Client: The target is a DUF3768 domain-containing protein: MEITPEQIATIAALNDLARRTMGVTCRTVVTQGIGALDASAQTDIFKLIESFEDFTPDNDPRGEHDAGFLYRDVTGQWHTRWTDDDTRPALSVMWKIDYYDRELEFGSAEPWNPDATTRVLTILLANEY

The starting binder is: LRIVVVPPPARPEPASRRLSEAADNPREFMRLFYEEKDERRSGYPSAELLESFRTNARVLRAALA

The two are predicted to dock like this:
């Protein structure tokens, strides 16, 4: 069965809620590369994920609001987009929400149904993916 | 308050190399990331992609227990 536009909108709303609450409606983990960053960088990253709203057809083609990217430039400033092909970010961070069943054994068959789904928000370096 | 730390996600080796090589190239990384997500959502994901997802589920279950 194909996922309906209504189901996609529900998925996006559930993902937004999980992200904005940073773990009240999801399980949240970080990778070792994030854990190794200093506390100031970790705090910046968590705040930027909580406030992340920069979803576009290019960076969210399925409309699920389930992943995003953060880029730190050489001056230490953070950006949600990196459009200059002649430079590279000093650090690339991503976050993603995956939909598991309640037992954390398989993917959820009903990502739009929170009673059937465990959402896991993972924060990681792009080079750890 | 307490942050749960996990190892980097398991991924199939050929796809992992391509994404690792693109990790500091935002345009290419994003393209490859969504190409893999589309494969996972198709009716024909590779066995290696499905196995990596199940491996990640086991790691998360243990870490979050």
């Amino acid at each position: 069965m194909e996922i309906t536009p209504e189901q996609i909108a529900t998925i996006a709303a559930l993902n937004d809620l999980a992200r904005r609450t940073m773990g009240v409606t999801c399980r949240t983990v970080v990778t070792q590369g994030i854990g190794a960053l200093d506390a100031s960088a970790q705090t910046d990253i968590f705040k930027l994920i909580e406030s992340f709203e920069d979803f576009t057809p290019d960076n969210d083609p399925r409309g699920e609001h389930d992943a995003g990217f953060l880029y730190r430039d050489v001056t230490g400033q953070w950006h949600t987009r990196w459009t200059d092909d002649d430079t590279r970010p000093a650090l690339s961070v991503m976050w993603k929400i995956d939909y598991y069943d309640r037992e954390l054994e398989f993917g959820s068959a009903e990502p739009w149904n929170p009673d059937a789904t465990t959402r896991v928000l993972t924060i990681l370096l792009a080079n750890e993916y | 308050l307490r942050i749960v730390v996990v190892p980097p996600p398991a991924r199939p080796e050929p796809a992992s190399r391509r994404l690792s090589e693109a990790a500091d190239n935002p345009r290419e990384f994003m393209r490859l990331f969504y190409e893999e997500k589309d494969e996972r959502r198709s009716g024909y994901p590779s066995a290696e992609l499905l196995e990596s997802f199940r491996t990640n589920a086991r790691v998360l279950r243990a870490a979050l227990a």

Consultant: All structures and binding effects here are computed predictions, not measurements.

Client: Binder F29, in helix 2, rests against target F69, M94, A126 and Y129. How would F29Y change the interaction?

Consultant: It likely wouldn't, by prediction, so the starting design remains our baseline, the best so far. Tyrosine hydrogen-bonds to the A126 backbone but loses Y129, perhaps an even trade.

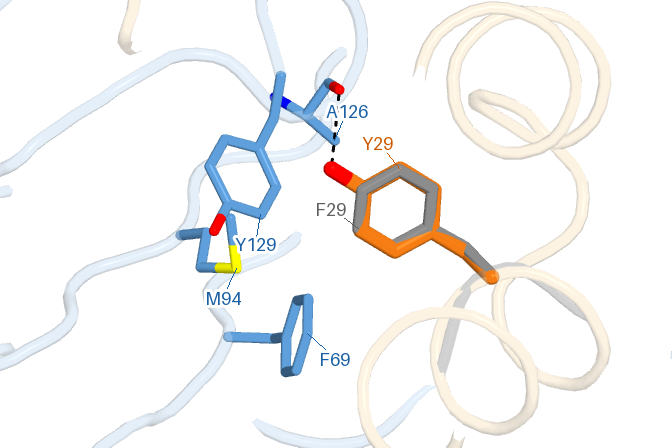
F29Y, with the old side chain gray, the new one orange, and target F69, M94, A126 and Y129 blue. These views use one predicted model apiece and draw its polar contacts as dashes; some don't hold up in repeat predictions, and the text doesn't count them.

Client: Binder strand residue V6 touches target V29 and T31, while loop residue D24 salt-bridges target R88. Is V6I/D24G beneficial, detrimental or neutral?

Consultant: Neutral, as modelled. Isoleucine preserves those contacts and the backbone pairing with target V30 and Q32. Glycine's backbone bonds to R88, possibly offsetting the lost bridge.

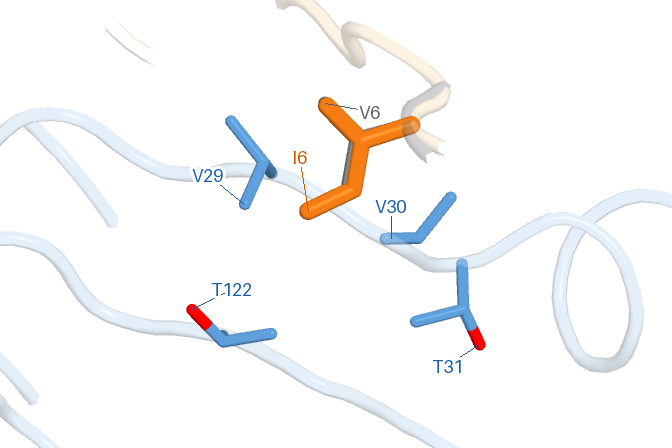
V6I beside target V29, V30 and T31.

Client: Binder L60, in helix 3, nestles among target V29, Y100 and V120. Would I regret ordering L60Q?

Consultant: Probably; predicted binding gets far worse. Glutamine hydrogen-bonds to Y100 but gives up the hydrophobic packing, and salt bridges to target D85 and R88 vanish elsewhere. This greasy patch probably repays little of the cost of stripping water from an amide.

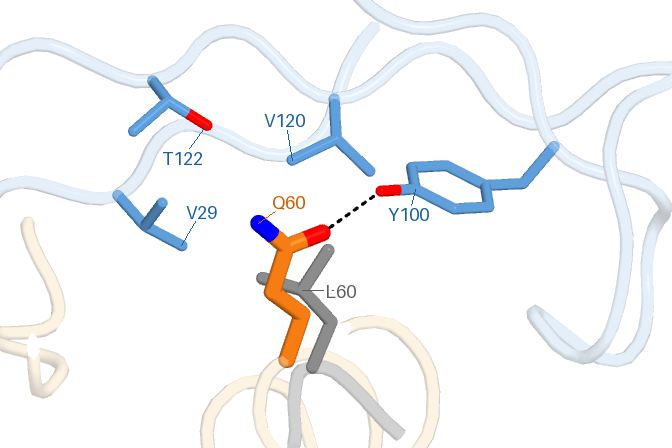
L60Q among target V29, Y100 and V120.

Client: Binder P26, in helix 2, meets target Y71, W82 and P89; F53, in helix 3, meets target Y100 and G107. What would P26V/F53M do to binding?

Consultant: It is predicted to weaken it greatly. No reliable bound arrangement emerges, so contacts can't explain the loss, and this trial alone can't assign blame.

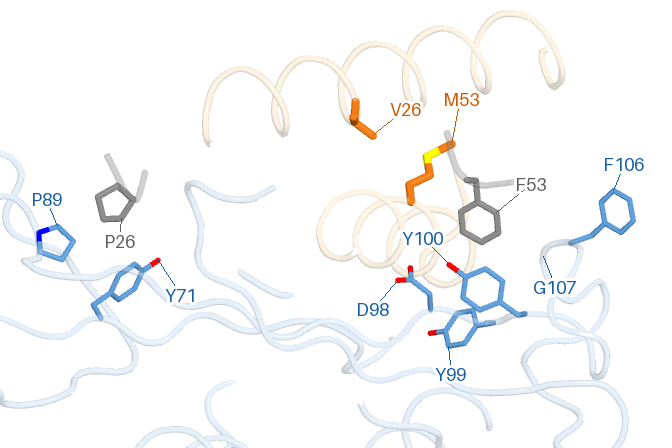
P26V/F53M laid onto the earlier design's pose, near target Y71, P89, Y100 and G107.

Client: In binder helix 2, R27 and K37 form salt bridges to target D85 and D66, respectively. Which label fits R27Y/K37N?

Consultant: Detrimental, in the prediction. Tyrosine finds no lasting partner, and asparagine only grazes target R62 and D66. Removing positive charges near acidic residues is a plausible cause, though either swap could be responsible.

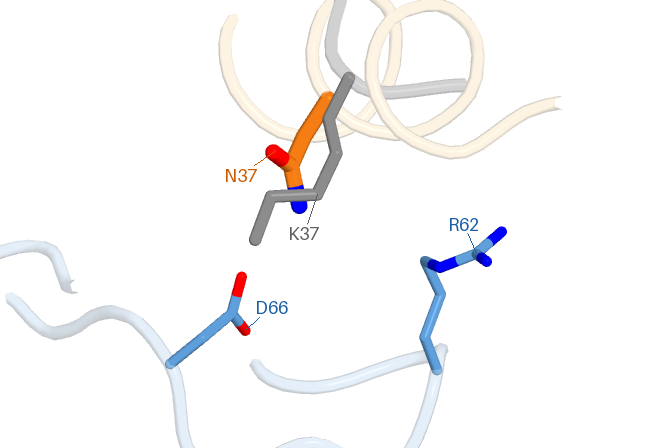
K37N near target R62 and D66.

Client: Would I regret F53M alone, replacing the binder ring that lies on target Y100 and G107?

Consultant: Not really; predicted binding is about unchanged. Methionine makes no steady contact, so the ring seems dispensable. That points to P26V in the earlier pair, perhaps because proline's compact ring fits the target's aromatics, although a combined effect remains possible.

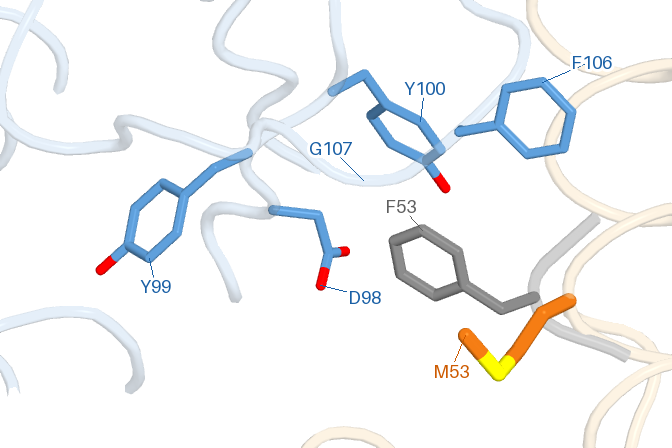
F53M near target Y100, F106 and G107.

Client: Back to binder K37, the partner of target D66. How would K37R affect the interaction?

Consultant: It would strengthen it, the predictions say, and K37R joins the baseline. Arginine bridges both target D66 and D98 and hydrogen-bonds to the target's I97 backbone. Its broad, charged tip can serve several partners, apparently outweighing repulsion from target K96 nearby.

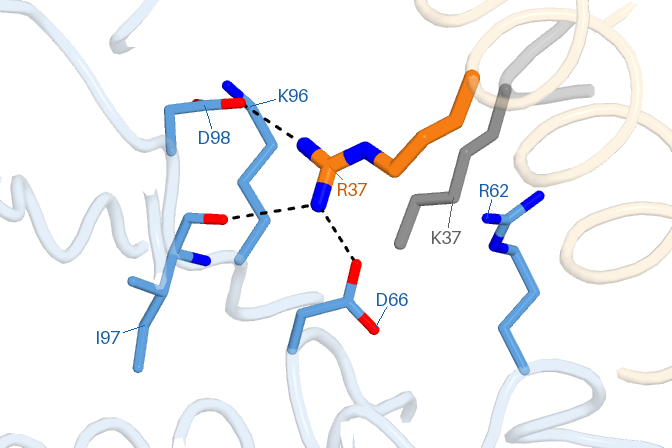
K37R among target D66, K96, I97 and D98.

Client: Binder R41, in helix 2, now pairs with target E64 and D66, close to the like-charged R62. How would you label R41Y?

Consultant: Predicted neutral. Tyrosine leans on target R62 and Y99 and hydrogen-bonds to D98, which may compensate for the lost salt bridges.

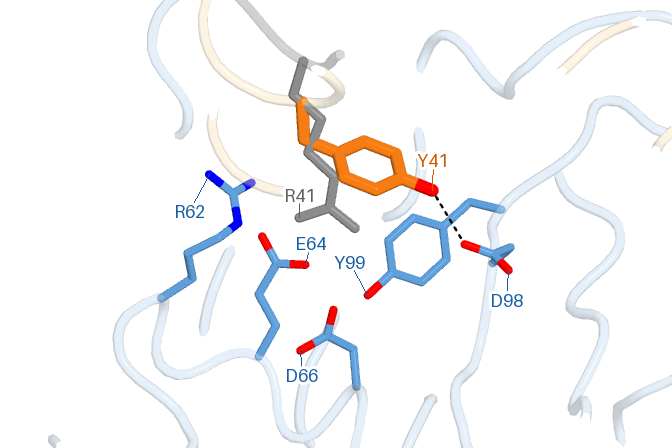
R41Y among target R62, E64, D66, D98 and Y99.

Client: Binder A23, in helix 1, touches target A126 and N127, and its backbone bonds to S92. Would I regret A23I/R41E, which also reverses the charge facing target E64 and D66?

Consultant: Not really; expected binding holds level. Isoleucine keeps the packing without the S92 bond, and glutamate simply rests against target R62. The salt bridges of binder R41 again look optional.

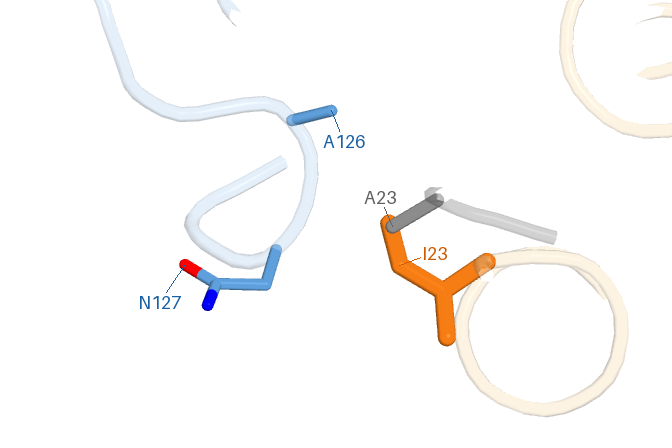
A23I beside target A126 and N127.

Client: Binder R40, in helix 2, salt-bridges target D98, and F53 still covers target Y100 and G107. How would R40E/F53L change things?

Consultant: Binding is predicted to stay much the same. Neither new side chain holds a steady contact. Binder R37 also pairs with D98, which may make R40 redundant.

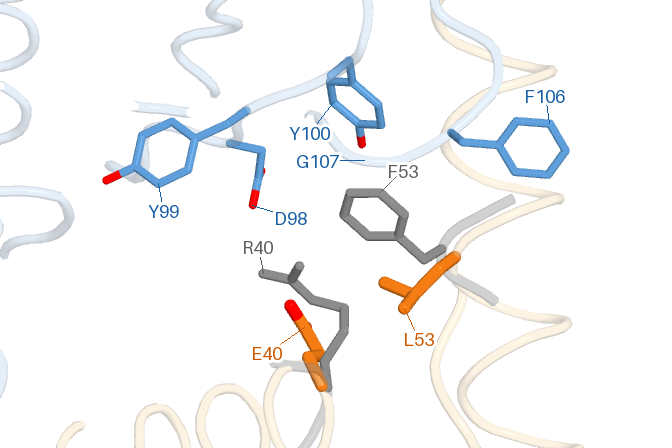
R40E/F53L near target D98, Y100 and G107.

Client: Binder loop residue P9 touches target L124 and Y129; R61, in helix 3, touches target L104 and salt-bridges E105. Is P9H/R61I beneficial, detrimental or neutral?

Consultant: Strongly detrimental, as computed. Histidine leaves L124 and bonds to the backbone of target E128 and Y129, while isoleucine keeps L104 but loses the bridge. A shifted loop, the missing charge, or both could account for it.

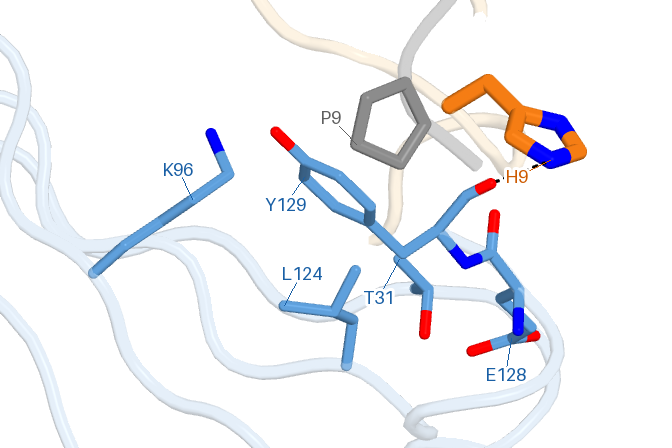
P9H near target L124, E128 and Y129.

Client: Is F53H, at the binder's contact with target Y100 and G107, an order I'd regret?

Consultant: Not really; modelled binding barely moves. Histidine retains only Y100, further suggesting that this position contributes little.

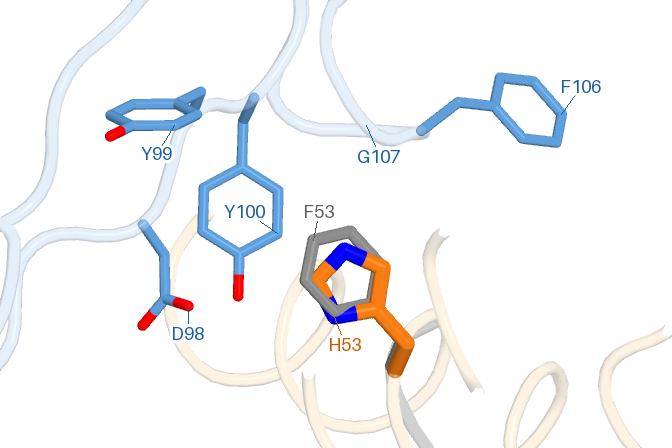
F53H near target Y100 and G107.

Client: Binder loop residue P8 sits against target E128, and L19, in helix 1, against target Y129. How would P8K/L19F alter the interaction?

Consultant: It is expected to strengthen it, and both swaps enter the baseline alongside K37R. Each keeps its partner, while binder D24 and R37 gain hydrogen bonds to target S92 and R62, respectively. Lysine may suit the acidic E128, though no salt bridge appears, and phenylalanine may fit Y129 more fully. Neither can be credited alone.

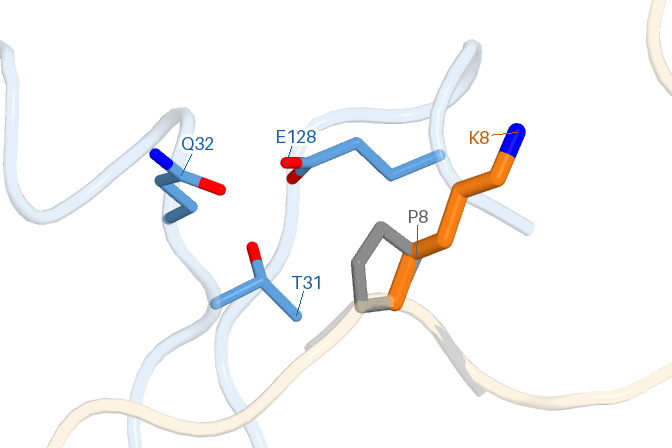
P8K near target T31, Q32 and E128.

Client: In this baseline, binder P9 lies against target L124. What label does P9H get by itself?

Consultant: Detrimental, by prediction. Histidine again abandons L124, this time touching target Y129 and hydrogen-bonding to K96. Proline's stiffness and nonpolar contact seem worth more than the new polar bonds in either trial.

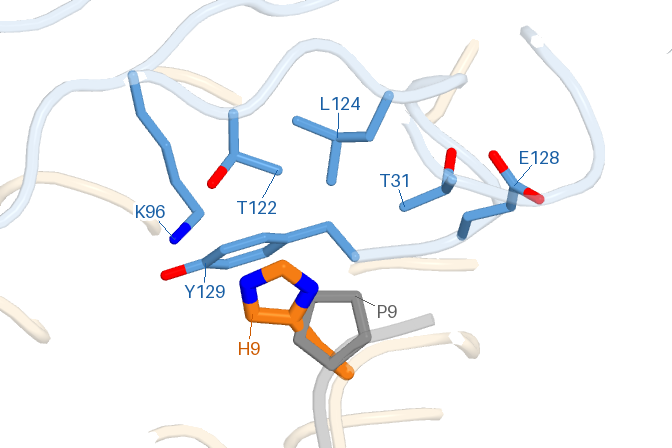
P9H among target K96, L124 and Y129.

Client: Binder R11, in the same loop, contacts target Y129. Would I regret R11H?

Consultant: Not really; computed binding is similar. Histidine also lies against Y129, so that contact apparently doesn't require arginine.

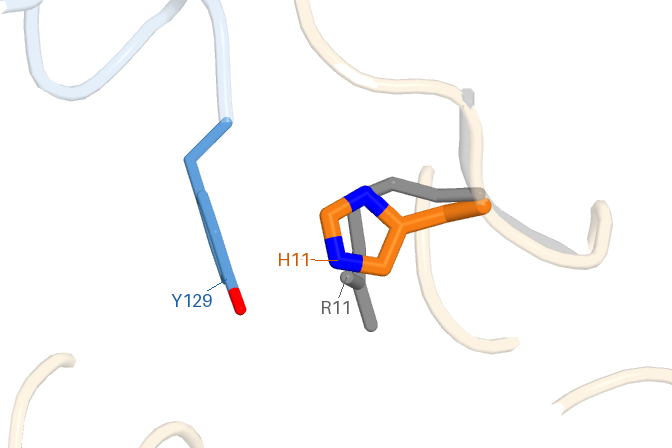
R11H beside target Y129.

Client: Binder R27 now leans on target W82. What would R27E do to the interaction?

Consultant: It would weaken it, as modelled. Glutamate loses W82 and sits near target D85, so charge repulsion is a likely contributor. Binder A23 also loses its hold on target S92 and A126.

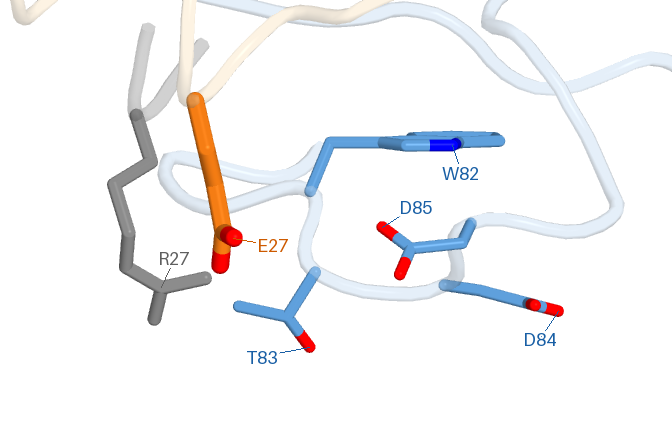
R27E near target W82 and D85.

Client: Binder strand residue V4 touches target V29 and pairs backbones with V30. Which label would you choose for V4I?

Consultant: Neutral, in the prediction. Isoleucine keeps both interactions, probably because it is another branched, strand-friendly residue.

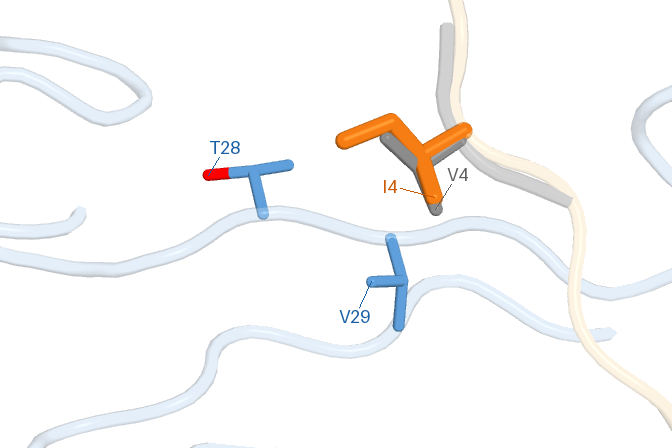
V4I beside target T28 and V29.

Client: Which design comes out best overall?

Consultant: The one carrying P8K/L19F/K37R, predicted to bind far better than the start, with a confidently modelled interface: LRIVVVPKPARPEPASRRFSEAADNPREFMRLFYEERDERRSGYPSAELLESFRTNARVLRAALA

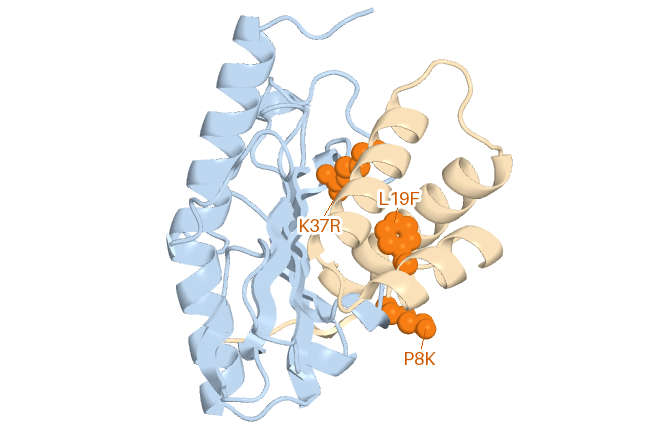
The final complex, with the target pale blue, the binder pale orange and the P8K/L19F/K37R side chains as orange spheres.

Client: So what does this target want from a binder?

Consultant: The predictions favor a binder strand paired with target V30 and Q32, with valine or isoleucine at binder positions 4 and 6, and a hydrophobic L60 against target V29, Y100 and V120. In helix 2, binder P26, F29, M30 and F33 cover the nonpolar surface around target F69, W82 and M94. Position 29 accepts tyrosine, while 30 and 33 are untested.

They also favor arginine at binder position 37, spanning target D66 and D98, and proline at 9, on target L124. Binder K8 and F19, against target E128 and Y129, are favored as a pair. Binder positions 11, 23, 24, 40, 41 and 53 tolerate the swaps tried.

They argue against polar glutamine at binder position 60, histidine at 9 and negative charge at 27. P26V is suspect too, and K37N and R61I deserve caution, though each of these appears only alongside another swap.